# Tuning a nanobody against ribosomal protein bL21

The starting design is a nanobody (VHH) of 123 residues, set against bL21, a protein of the large ribosomal subunit.

Target sequence: MSYAIVQISGKQYKVSEGDKITVARLEAEEGETVKITDVLLASNGTDVKIGEPLVAGAEVSIRITEHNRAPKIRVAKFKSKSKYRKVNGHKQLQTLVEVIKIKA

Starting nanobody: QVQLVESGGGLVQAGGSLRLSCAASGATSLIVVETWFRQAPGKEREFVAAVPTENDLTTYLPSVKGRFTISRDNAKNTVYLQMSSLKPEDTAVYYCGGWVRDPYDPHELNYYWGQGTQVTVSS

Computed backbone of the complex, before any changes:
């Protein structure tokens, strides 16, 4: 089974062709295909390529399905004194993508 | 969160053998791929070997293939690197690392690695 480990917007994901996953917001429009070249590891089921730091020539094509908002994540708004923290309202933008192709 | 601790490094003569260990603790059931890298003085870090946890599809740096073997003991949460026919160019600090699944997002991974263990191969 083929898979890759990619970095998108500072986070790392394990992806396989056909996966539908939610990632941190991407700028591309819904329906657009984006090529991810930040590939850290790629496997075709018989070989594994490890990036140093990136796997040369590898890319993962994803299709933007929709942009959504996560439920609010509250971040404590606070005066100073520091060590104590409470949840405060925060909008977190997400992008649902479909993994179309892994080229390694 | 996962912690990885390497051990088993040391001084060995050329042609000799050494077995490195990488003990994992913490959320070890979330580990998906374990790796060994090495870094010699003045050189960039170099991939050595990898093993996924879901199958036994291992891969090796070409120059060590046939000499090094990566294996995993799931009961001990430990990954080994058996090194044989050692050469002076294998001298390096060896690091164990792993990609670990986020407990709340099954596709997100974080990478952890240990402090390293020195292997010195004398001629």
């Amino acid at each position: 089974m083929s898979y890759a480990i990619v970095q998108i917007s500072g986070k790392q994901y394990k992806v396989s062709e056909g996966d539908k996953i939610t990632v941190a917001r991407l700028e591309a429009e819904e329906g657009e295909t984006v090529k991810i070249t930040d590939v850290l590891l790629a496997s075709n089921g018989t070989d594994v390529k490890i990036g140093e730091p990136l796997v040369a020539g590898a890319e993962v094509s994803i299709r933007i399905t929709e942009h959504n908002r996560a439920p609010k994540i509250r971040v404590a708004k606070f005066k100073s004194k520091s060590k104590y923290r409470k949840v405060n309202g925060h909008k977190q933008l997400q992008t649902l993508v479909e993994v179309i192709k892994i080229k390694a | 969160q996962v912690q990885l601790v390497e051990s088993g490094g040391g001084l060995v003569q050329a042609g000799g053998s050494l077995r490195l260990s990488c003990a994992a603790s913490g959320a070890t059931s979330l580990i998906v791929v374990e790796t060994w890298f090495r870094q010699a003085p003045g050189k960039e870090r170099e991939f050595v070997a990898a093993v996924p946890t879901e199958n036994d599809l291992t891969t090796y740096l070409p120059s060590v293939k046939g000499r090094f073997t990566i294996s995993r003991d799931n009961a001990k949460n430990t990954v080994y690197l058996q090194m044989s026919s050692l050469k002076p160019e294998d001298t390096a600090v060896y690091y164990c690392g792993g990609w670990v699944r986020d407990p709340y997002d099954p596709h997100e991974l974080n990478y952890y690695w240990g402090q390293g263990t020195q292997v010195t191969v004398s001629s």

Residues are numbered sequentially along each chain, not by an antibody scheme. All structures and outcomes here come from computation, not experiment.

The nanobody's CDR3 lies along a target strand, with His107 and Leu109 making backbone hydrogen bonds to the target's Lys14 and Gln12. Nearby, the binder's Trp99 rests on target residues Ile5 and Leu41 and hydrogen-bonds to Gln12. In CDR2, Leu57 covers the target loop at Gly45 and Thr46, and Thr59 bonds to the backbone of the target's Val48. Framework residue Phe47 leans on the target's Ile50.

Each mutant is built from and compared with the baseline, the best design up to that point.

## 1. L109Y

Once L109Y is introduced, the nanobody is predicted to become a weaker binder. Leu109, in CDR3, touches the target's Ile5, Gln12, Tyr13 and Lys14. Tyrosine keeps the backbone bond to Gln12 but packs only against Tyr13 and Lys14. Its long, rigid ring may fit this spot poorly. The starting design remains the baseline.

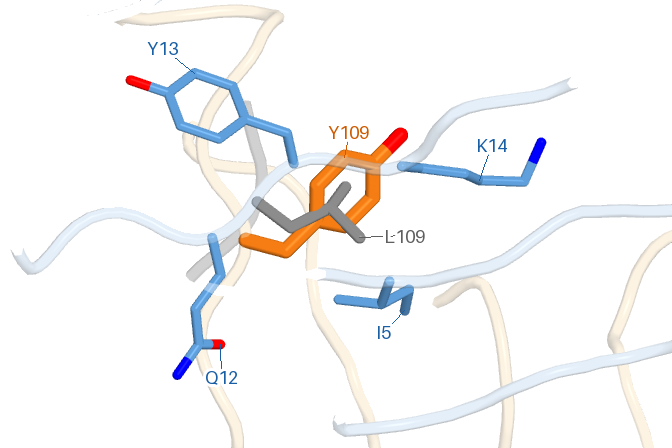
L109Y, with the old side chain in gray, the new one in orange, and target residues Ile5, Gln12, Tyr13 and Lys14 in blue. Each close-up shows one of several predicted models, with close polar atoms joined by dashes; the text follows the consensus of the predictions, so the two can differ.

## 2. V33I + P52T

V33I + P52T renders the nanobody more potent at binding the target, as modelled. In CDR1, Val33 only grazes the target's Tyr3 and Leu41, whereas the larger isoleucine settles against Leu41. In CDR2, Pro52 brushes Tyr3, while threonine packs against the target's Val48.

The binder's Asn55 also gains a hydrogen bond to the target backbone at Gly45, although Trp99 loses its bond to Gln12. Closer packing may explain the gain, but neither mutation can be credited alone. Both enter the baseline.

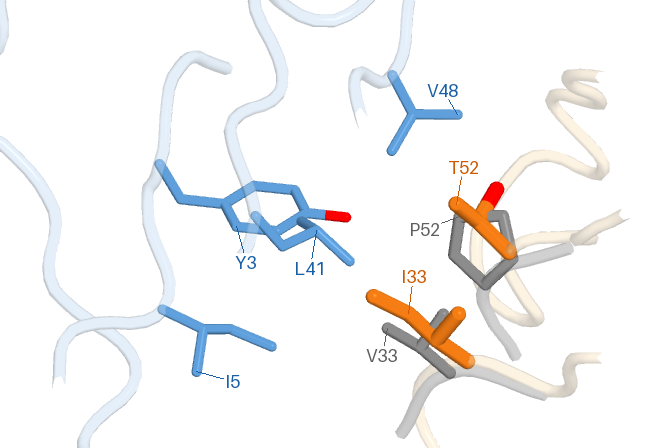
V33I + P52T with target residues Tyr3, Ile5, Leu41 and Val48.

## 3. L109Q

The next change is L109Q, and the computed outcome for binding is a steep decline. Leucine lies against the target's Ile5 and Lys14, but the glutamine mutant cannot be placed reliably, so its contacts are unknown. A polar amide beside greasy Ile5 might give up its water without finding a partner. Leu109 stays.

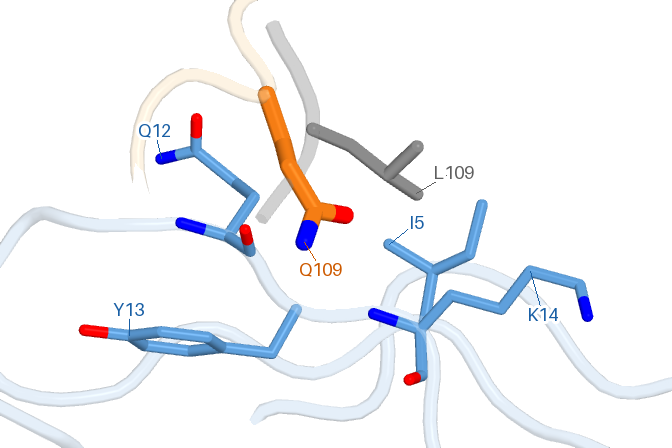
L109Q laid onto the earlier design's pose, with target residues Ile5, Gln12, Tyr13 and Lys14.

## 4. A50Y + W99V

For predicted binding, A50Y + W99V is highly detrimental. In the baseline, CDR2's Ala50 touches the target's Ile50, and Trp99 covers Ile5, Gln12 and Leu40. The mutant yields no trustworthy binding arrangement. Tyrosine could crowd one site, or valine could leave a hollow at the other, and the pair cannot tell us which. Both are dropped.

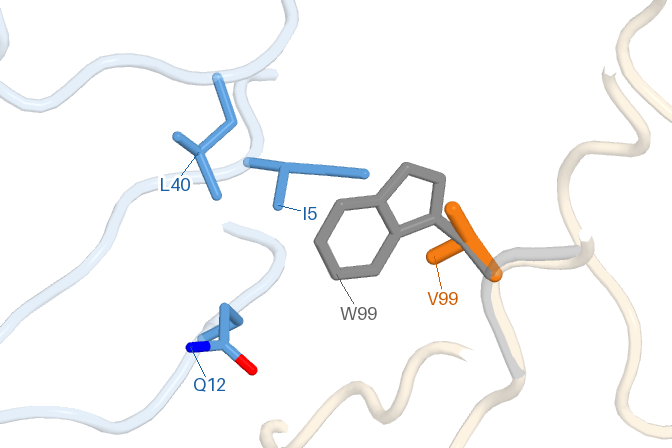
W99V laid onto the earlier design's pose, with target residues Ile5, Gln12 and Leu40.

## 5. L57F

The L57F mutant's modelled grip on the target is much looser than before. Leu57 follows the target loop across Gly45, Thr46 and Asp47. Phenylalanine leaves Gly45 and reaches Val48 instead. Meanwhile, the binder's Ala50 and Thr52 lose their packing, and Asn55 loses its bond to Gly45. The bulkier ring seems to unsettle the rest of CDR2, and leucine is kept.

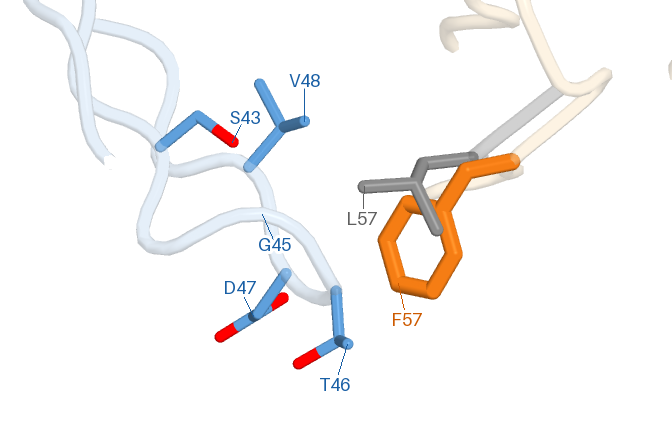
L57F with target residues Ser43, Gly45, Thr46, Asp47 and Val48.

## 6. E108R

With E108R in place, the nanobody is expected to be neither a tighter nor a weaker binder. Glu108, in CDR3, rests on the target's Tyr13. Arginine keeps that contact and adds packing against Lys11, but brings two positive charges close together. The extra contact and the repulsion may cancel. The baseline is unchanged.

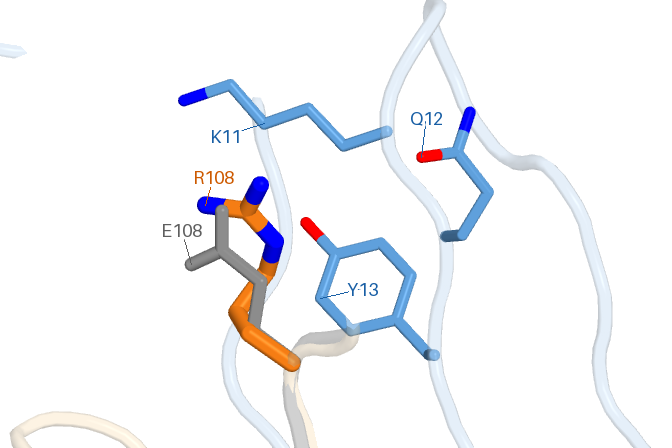
E108R with target residues Lys11, Gln12 and Tyr13.

## 7. W99F

W99F leaves the nanobody neither more nor less potent at binding, according to the prediction. Phenylalanine gives up tryptophan's contact with the target's Gln12 but still covers Ile5 and Leu40, and the binder's Leu109 picks up Gln12. His107 also trades a hydrogen bond to the target's Lys14 for one to Asp19. A smaller aromatic ring appears adequate here, but with no gain, Trp99 stays.

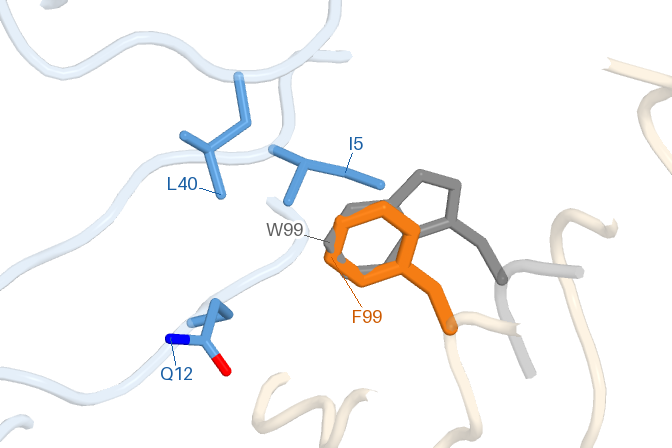
W99F with target residues Ile5, Gln12 and Leu40.

## 8. V32I

The binder now receives V32I, and the predicted outcome is an improvement. Val32, in CDR1, has no lasting contact with the target, while isoleucine reaches Lys14. Lysine carries a hydrocarbon stem below its charged tip, which can suit a nonpolar neighbour. That contact may outweigh two losses in CDR2, where Thr52 leaves the target's Val48 and Asn55 releases Gly45. Ile32 joins the baseline.

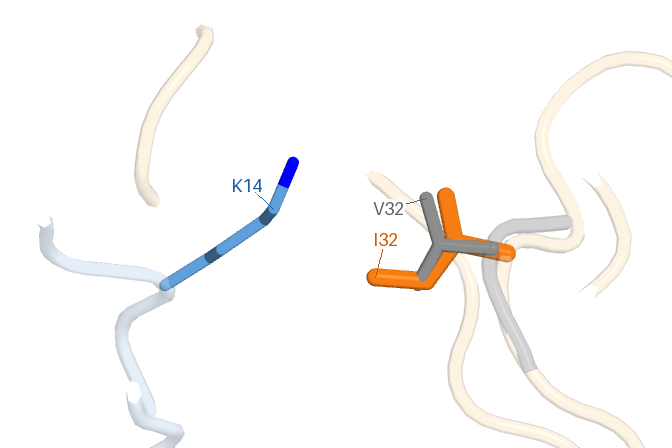
V32I with target residue Lys14.

## 9. H107Y

For binding to the target, H107Y is computed to be neutral. His107 packs against the target's Asp19 and Ile21 and bonds to the Lys14 backbone through both its own backbone and its side chain. Tyrosine keeps everything except the side-chain bond, and the binder's Phe47 gains a backbone hydrogen bond to the target's Glu52. Either ring seems to serve, and histidine is retained.

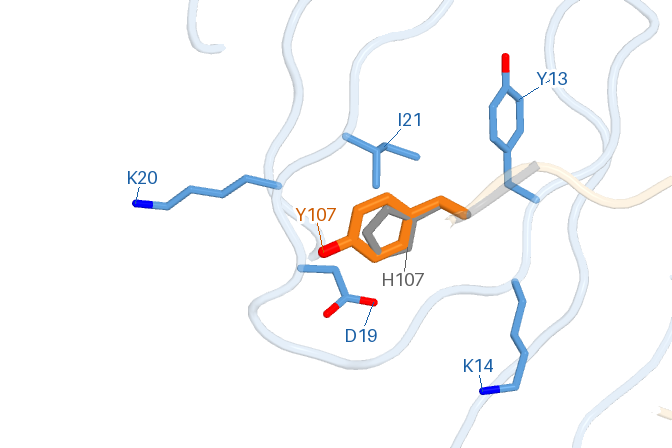
H107Y with target residues Tyr13, Lys14, Asp19, Lys20 and Ile21.

## 10. L57F

Built on the baseline that now contains Ile32, the L57F mutant has a looser predicted grip than before. The ring again exchanges the target's Gly45 for Val48. This time the binder's Thr59 loses its packing on Val48 and Glu108 leaves Tyr13, although Phe47 bonds to Glu52. A decline in two backgrounds strengthens the inference that phenylalanine fits this loop poorly. Leu57 remains.

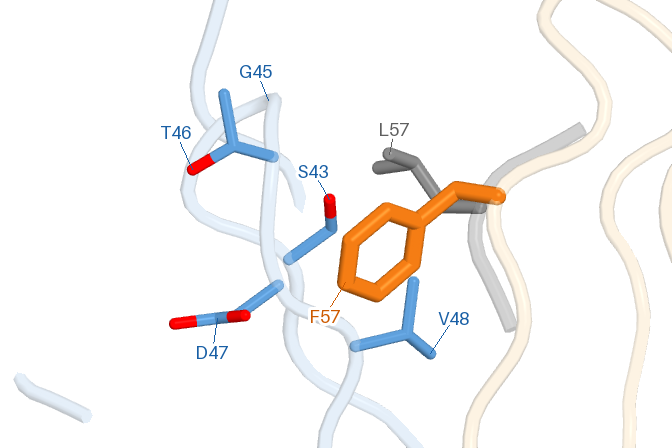
L57F with target residues Ser43, Gly45, Thr46, Asp47 and Val48.

## 11. W99M

Once W99M is introduced, the nanobody becomes a far weaker binder in the model. Trp99 here spans the target's Ile5, Leu40 and Leu41 and hydrogen-bonds to Gln12. Methionine reaches only Ile5, and restored CDR2 contacts from Thr52 and Asn55 do not compensate. Since phenylalanine was tolerated, the patch probably needs the breadth of a ring, which a slender, flexible chain lacks. The mutation is discarded.

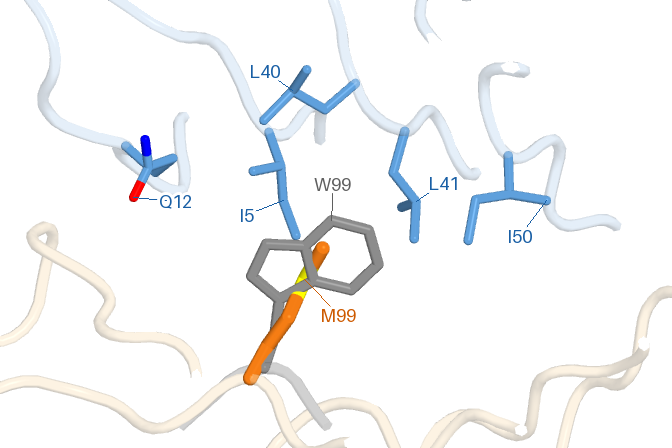
W99M with target residues Ile5, Gln12, Leu40, Leu41 and Ile50.

## 12. L57N

L57N is predicted to render the nanobody less potent at binding. Asparagine makes a new hydrogen bond to the backbone of the target's Thr46, but packs against that residue alone, abandoning Gly45 and Asp47. The bond apparently does not repay the lost coverage. Both replacements tried here lose Gly45, suggesting that leucine's shape matches the loop. The baseline stands.

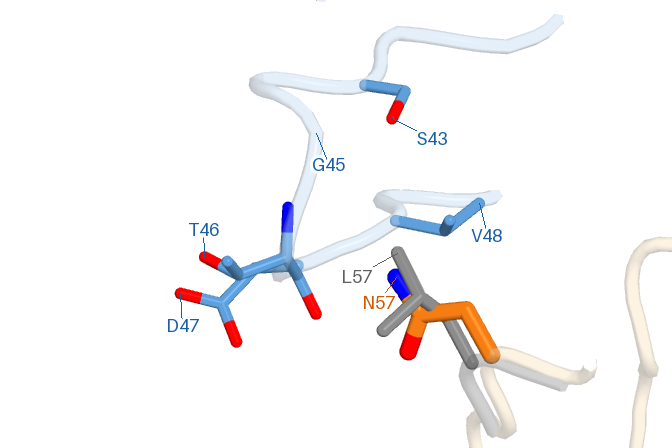
L57N with target residues Ser43, Gly45, Thr46, Asp47 and Val48.

## 13. L109A

The change here is L109A, and the modelled outcome is essentially no change in binding. Alanine sheds leucine's packing against the target's Ile5, Gln12, Tyr13 and Lys14, keeping only the backbone bond to Gln12. Elsewhere, the binder's Ile32 gains contact with Tyr3, and Phe47 bonds to Glu52.

Lost packing alone is therefore unlikely to explain the tyrosine and glutamine results. The site may simply object to added bulk or polarity. Leu109 is kept.

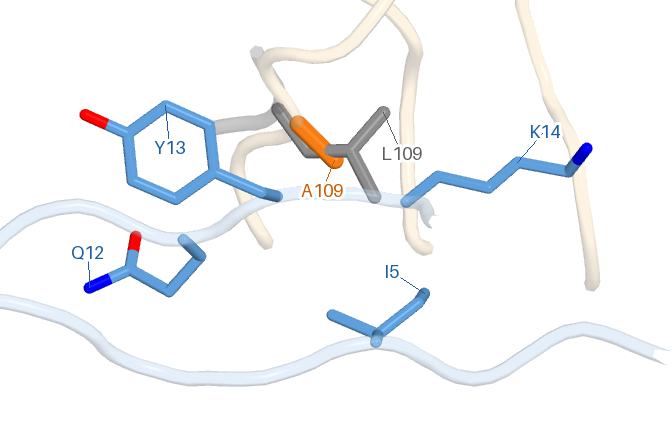
L109A with target residues Ile5, Gln12, Tyr13 and Lys14.

## 14. E108L

For predicted binding, E108L is beneficial. Glutamate touches only the target's Tyr13, whereas leucine lies against both Tyr13 and Lys11. The binder's Asn55 also regains its bond to Gly45. Arginine reached the same two residues without benefit, so the advantage plausibly comes from covering the tyrosine ring and lysine stem without bringing a charge. Leu108 is carried forward.

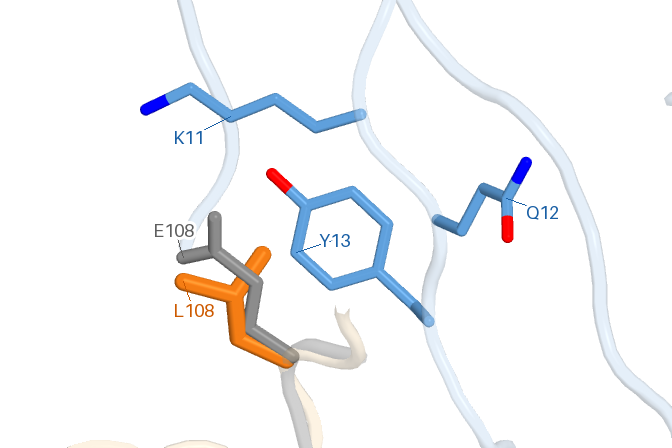
E108L with target residues Lys11, Gln12 and Tyr13.

## 15. I33V

The I33V mutant's computed grip is no tighter or looser than before. Valine, the original residue, now packs against the target's Leu41 just as isoleucine does, and the binder's Leu57 adds a contact with Val48. This hints that P52T mattered more in the earlier pair, although the background has since changed. Ile33 stays in the baseline.

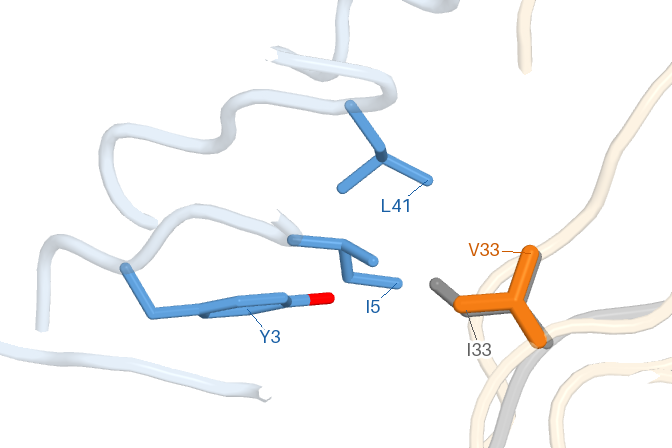
I33V with target residues Tyr3, Ile5 and Leu41.

## 16. T59D + L108K

With T59D + L108K, the nanobody is expected to become a much weaker binder. Aspartate replaces Thr59's hydrogen bond to the target backbone at Val48 with one at Ile50, and sits against both of these nonpolar residues. Lys108 keeps the target's Tyr13 but loses Lys11. Trp99 also loses its Gln12 bond and Ile50 contact. Either new charge could be costly, and their effects cannot be separated. Neither is kept.

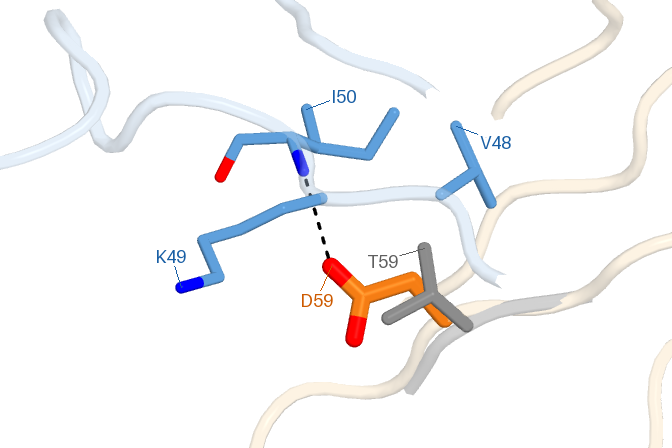
T59D with target residues Val48, Lys49 and Ile50.

## 17. W99F + Y111Q

W99F + Y111Q renders the nanobody less potent in predicted binding. Phenylalanine holds the target's Ile5 and Leu40 but lacks tryptophan's Ile50 contact and Gln12 bond. Tyr111, also in CDR3, just skims Gln12, and glutamine makes no persistent contact. W99F alone was neutral earlier, which casts suspicion on Y111Q, but tryptophan may matter more in this baseline. Both mutations are set aside.

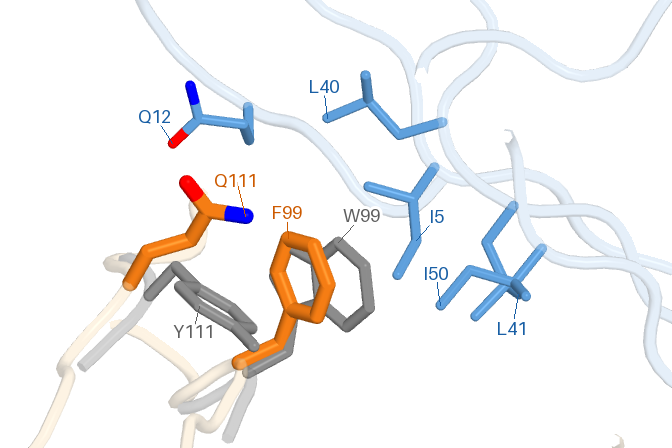
W99F + Y111Q with target residues Ile5, Gln12, Leu40, Leu41 and Ile50.

## 18. H107D + L108K

The binder is changed by H107D + L108K, and the predicted outcome is a sharp decline. Asp107 retains the target's Ile21 but loses Asp19 and both hydrogen bonds to Lys14. Lys108 touches Lys11 but leaves Tyr13. The bonds from the binder's Asn55 and Trp99 also disappear.

Each new charge lands near a like charge on the target, which may disturb CDR3's seating along the strand. L108K appears in two poor pairs but never alone, so its share is uncertain. The baseline is retained.

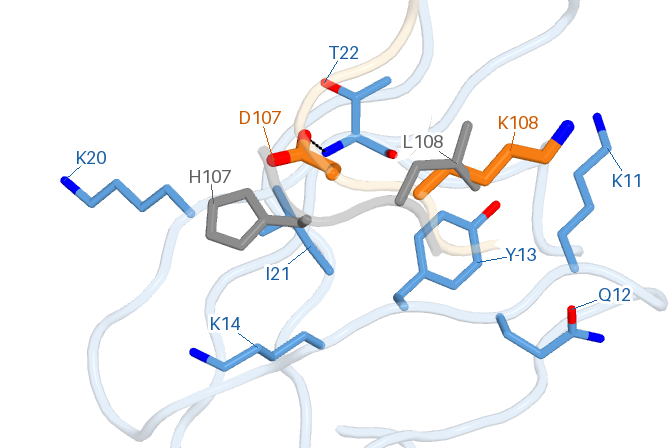
H107D + L108K with target residues Lys11, Gln12, Tyr13, Lys14, Lys20, Ile21 and Thr22.

## The resulting design

The best design overall is mutant 14, carrying V32I + V33I + P52T + E108L. It is predicted to bind far better than the start, and its interface is modelled with confidence.

Final nanobody: QVQLVESGGGLVQAGGSLRLSCAASGATSLIIIETWFRQAPGKEREFVAAVTTENDLTTYLPSVKGRFTISRDNAKNTVYLQMSSLKPEDTAVYYCGGWVRDPYDPHLLNYYWGQGTQVTVSS

Ile32 and Thr52 are not among its steady contacts, so the final interface does not fully explain their contribution. The binder's Arg101 sits near the target's Lys14, a like-charge pairing that remains untested.

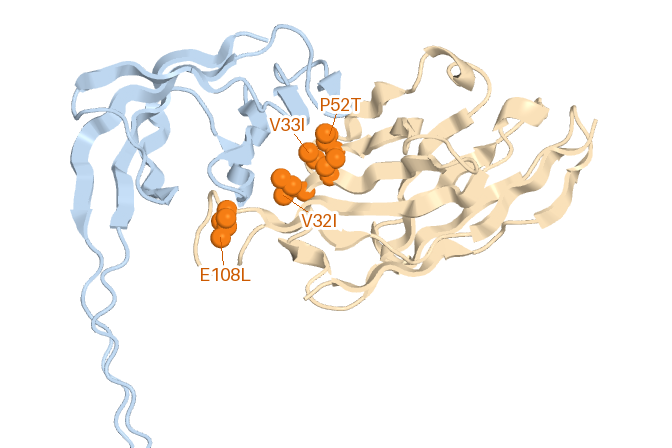
The whole final complex, with the target in pale blue, the binder in pale orange and side chains that differ from the start as orange spheres.

## What this target wants from a binder

The predictions favor a CDR3 whose backbone pairs with the target's Gln12 and Lys14. Along that stretch, binder position 107 accepts a histidine or tyrosine ring over Asp19 and Ile21, and 108 does best with nonpolar leucine against Lys11 and Tyr13. Position 109 takes leucine or alanine. Position 99 needs a broad aromatic over Ile5 and Leu40, with tryptophan the safest choice.

Around this core, the models favor isoleucine at binder position 32, isoleucine or valine at 33 against Leu41, and leucine at 57 along the loop from Gly45 to Asp47. The best design also keeps Thr52, along with Asn55 and Thr59 bonded to the target backbone.

The predictions argue against tyrosine or glutamine at 109, methionine at 99, and phenylalanine or asparagine at 57. Tyrosine at 50, valine at 99, aspartate at 59 or 107, lysine at 108 and glutamine at 111 also call for caution, although each was tried only alongside another mutation.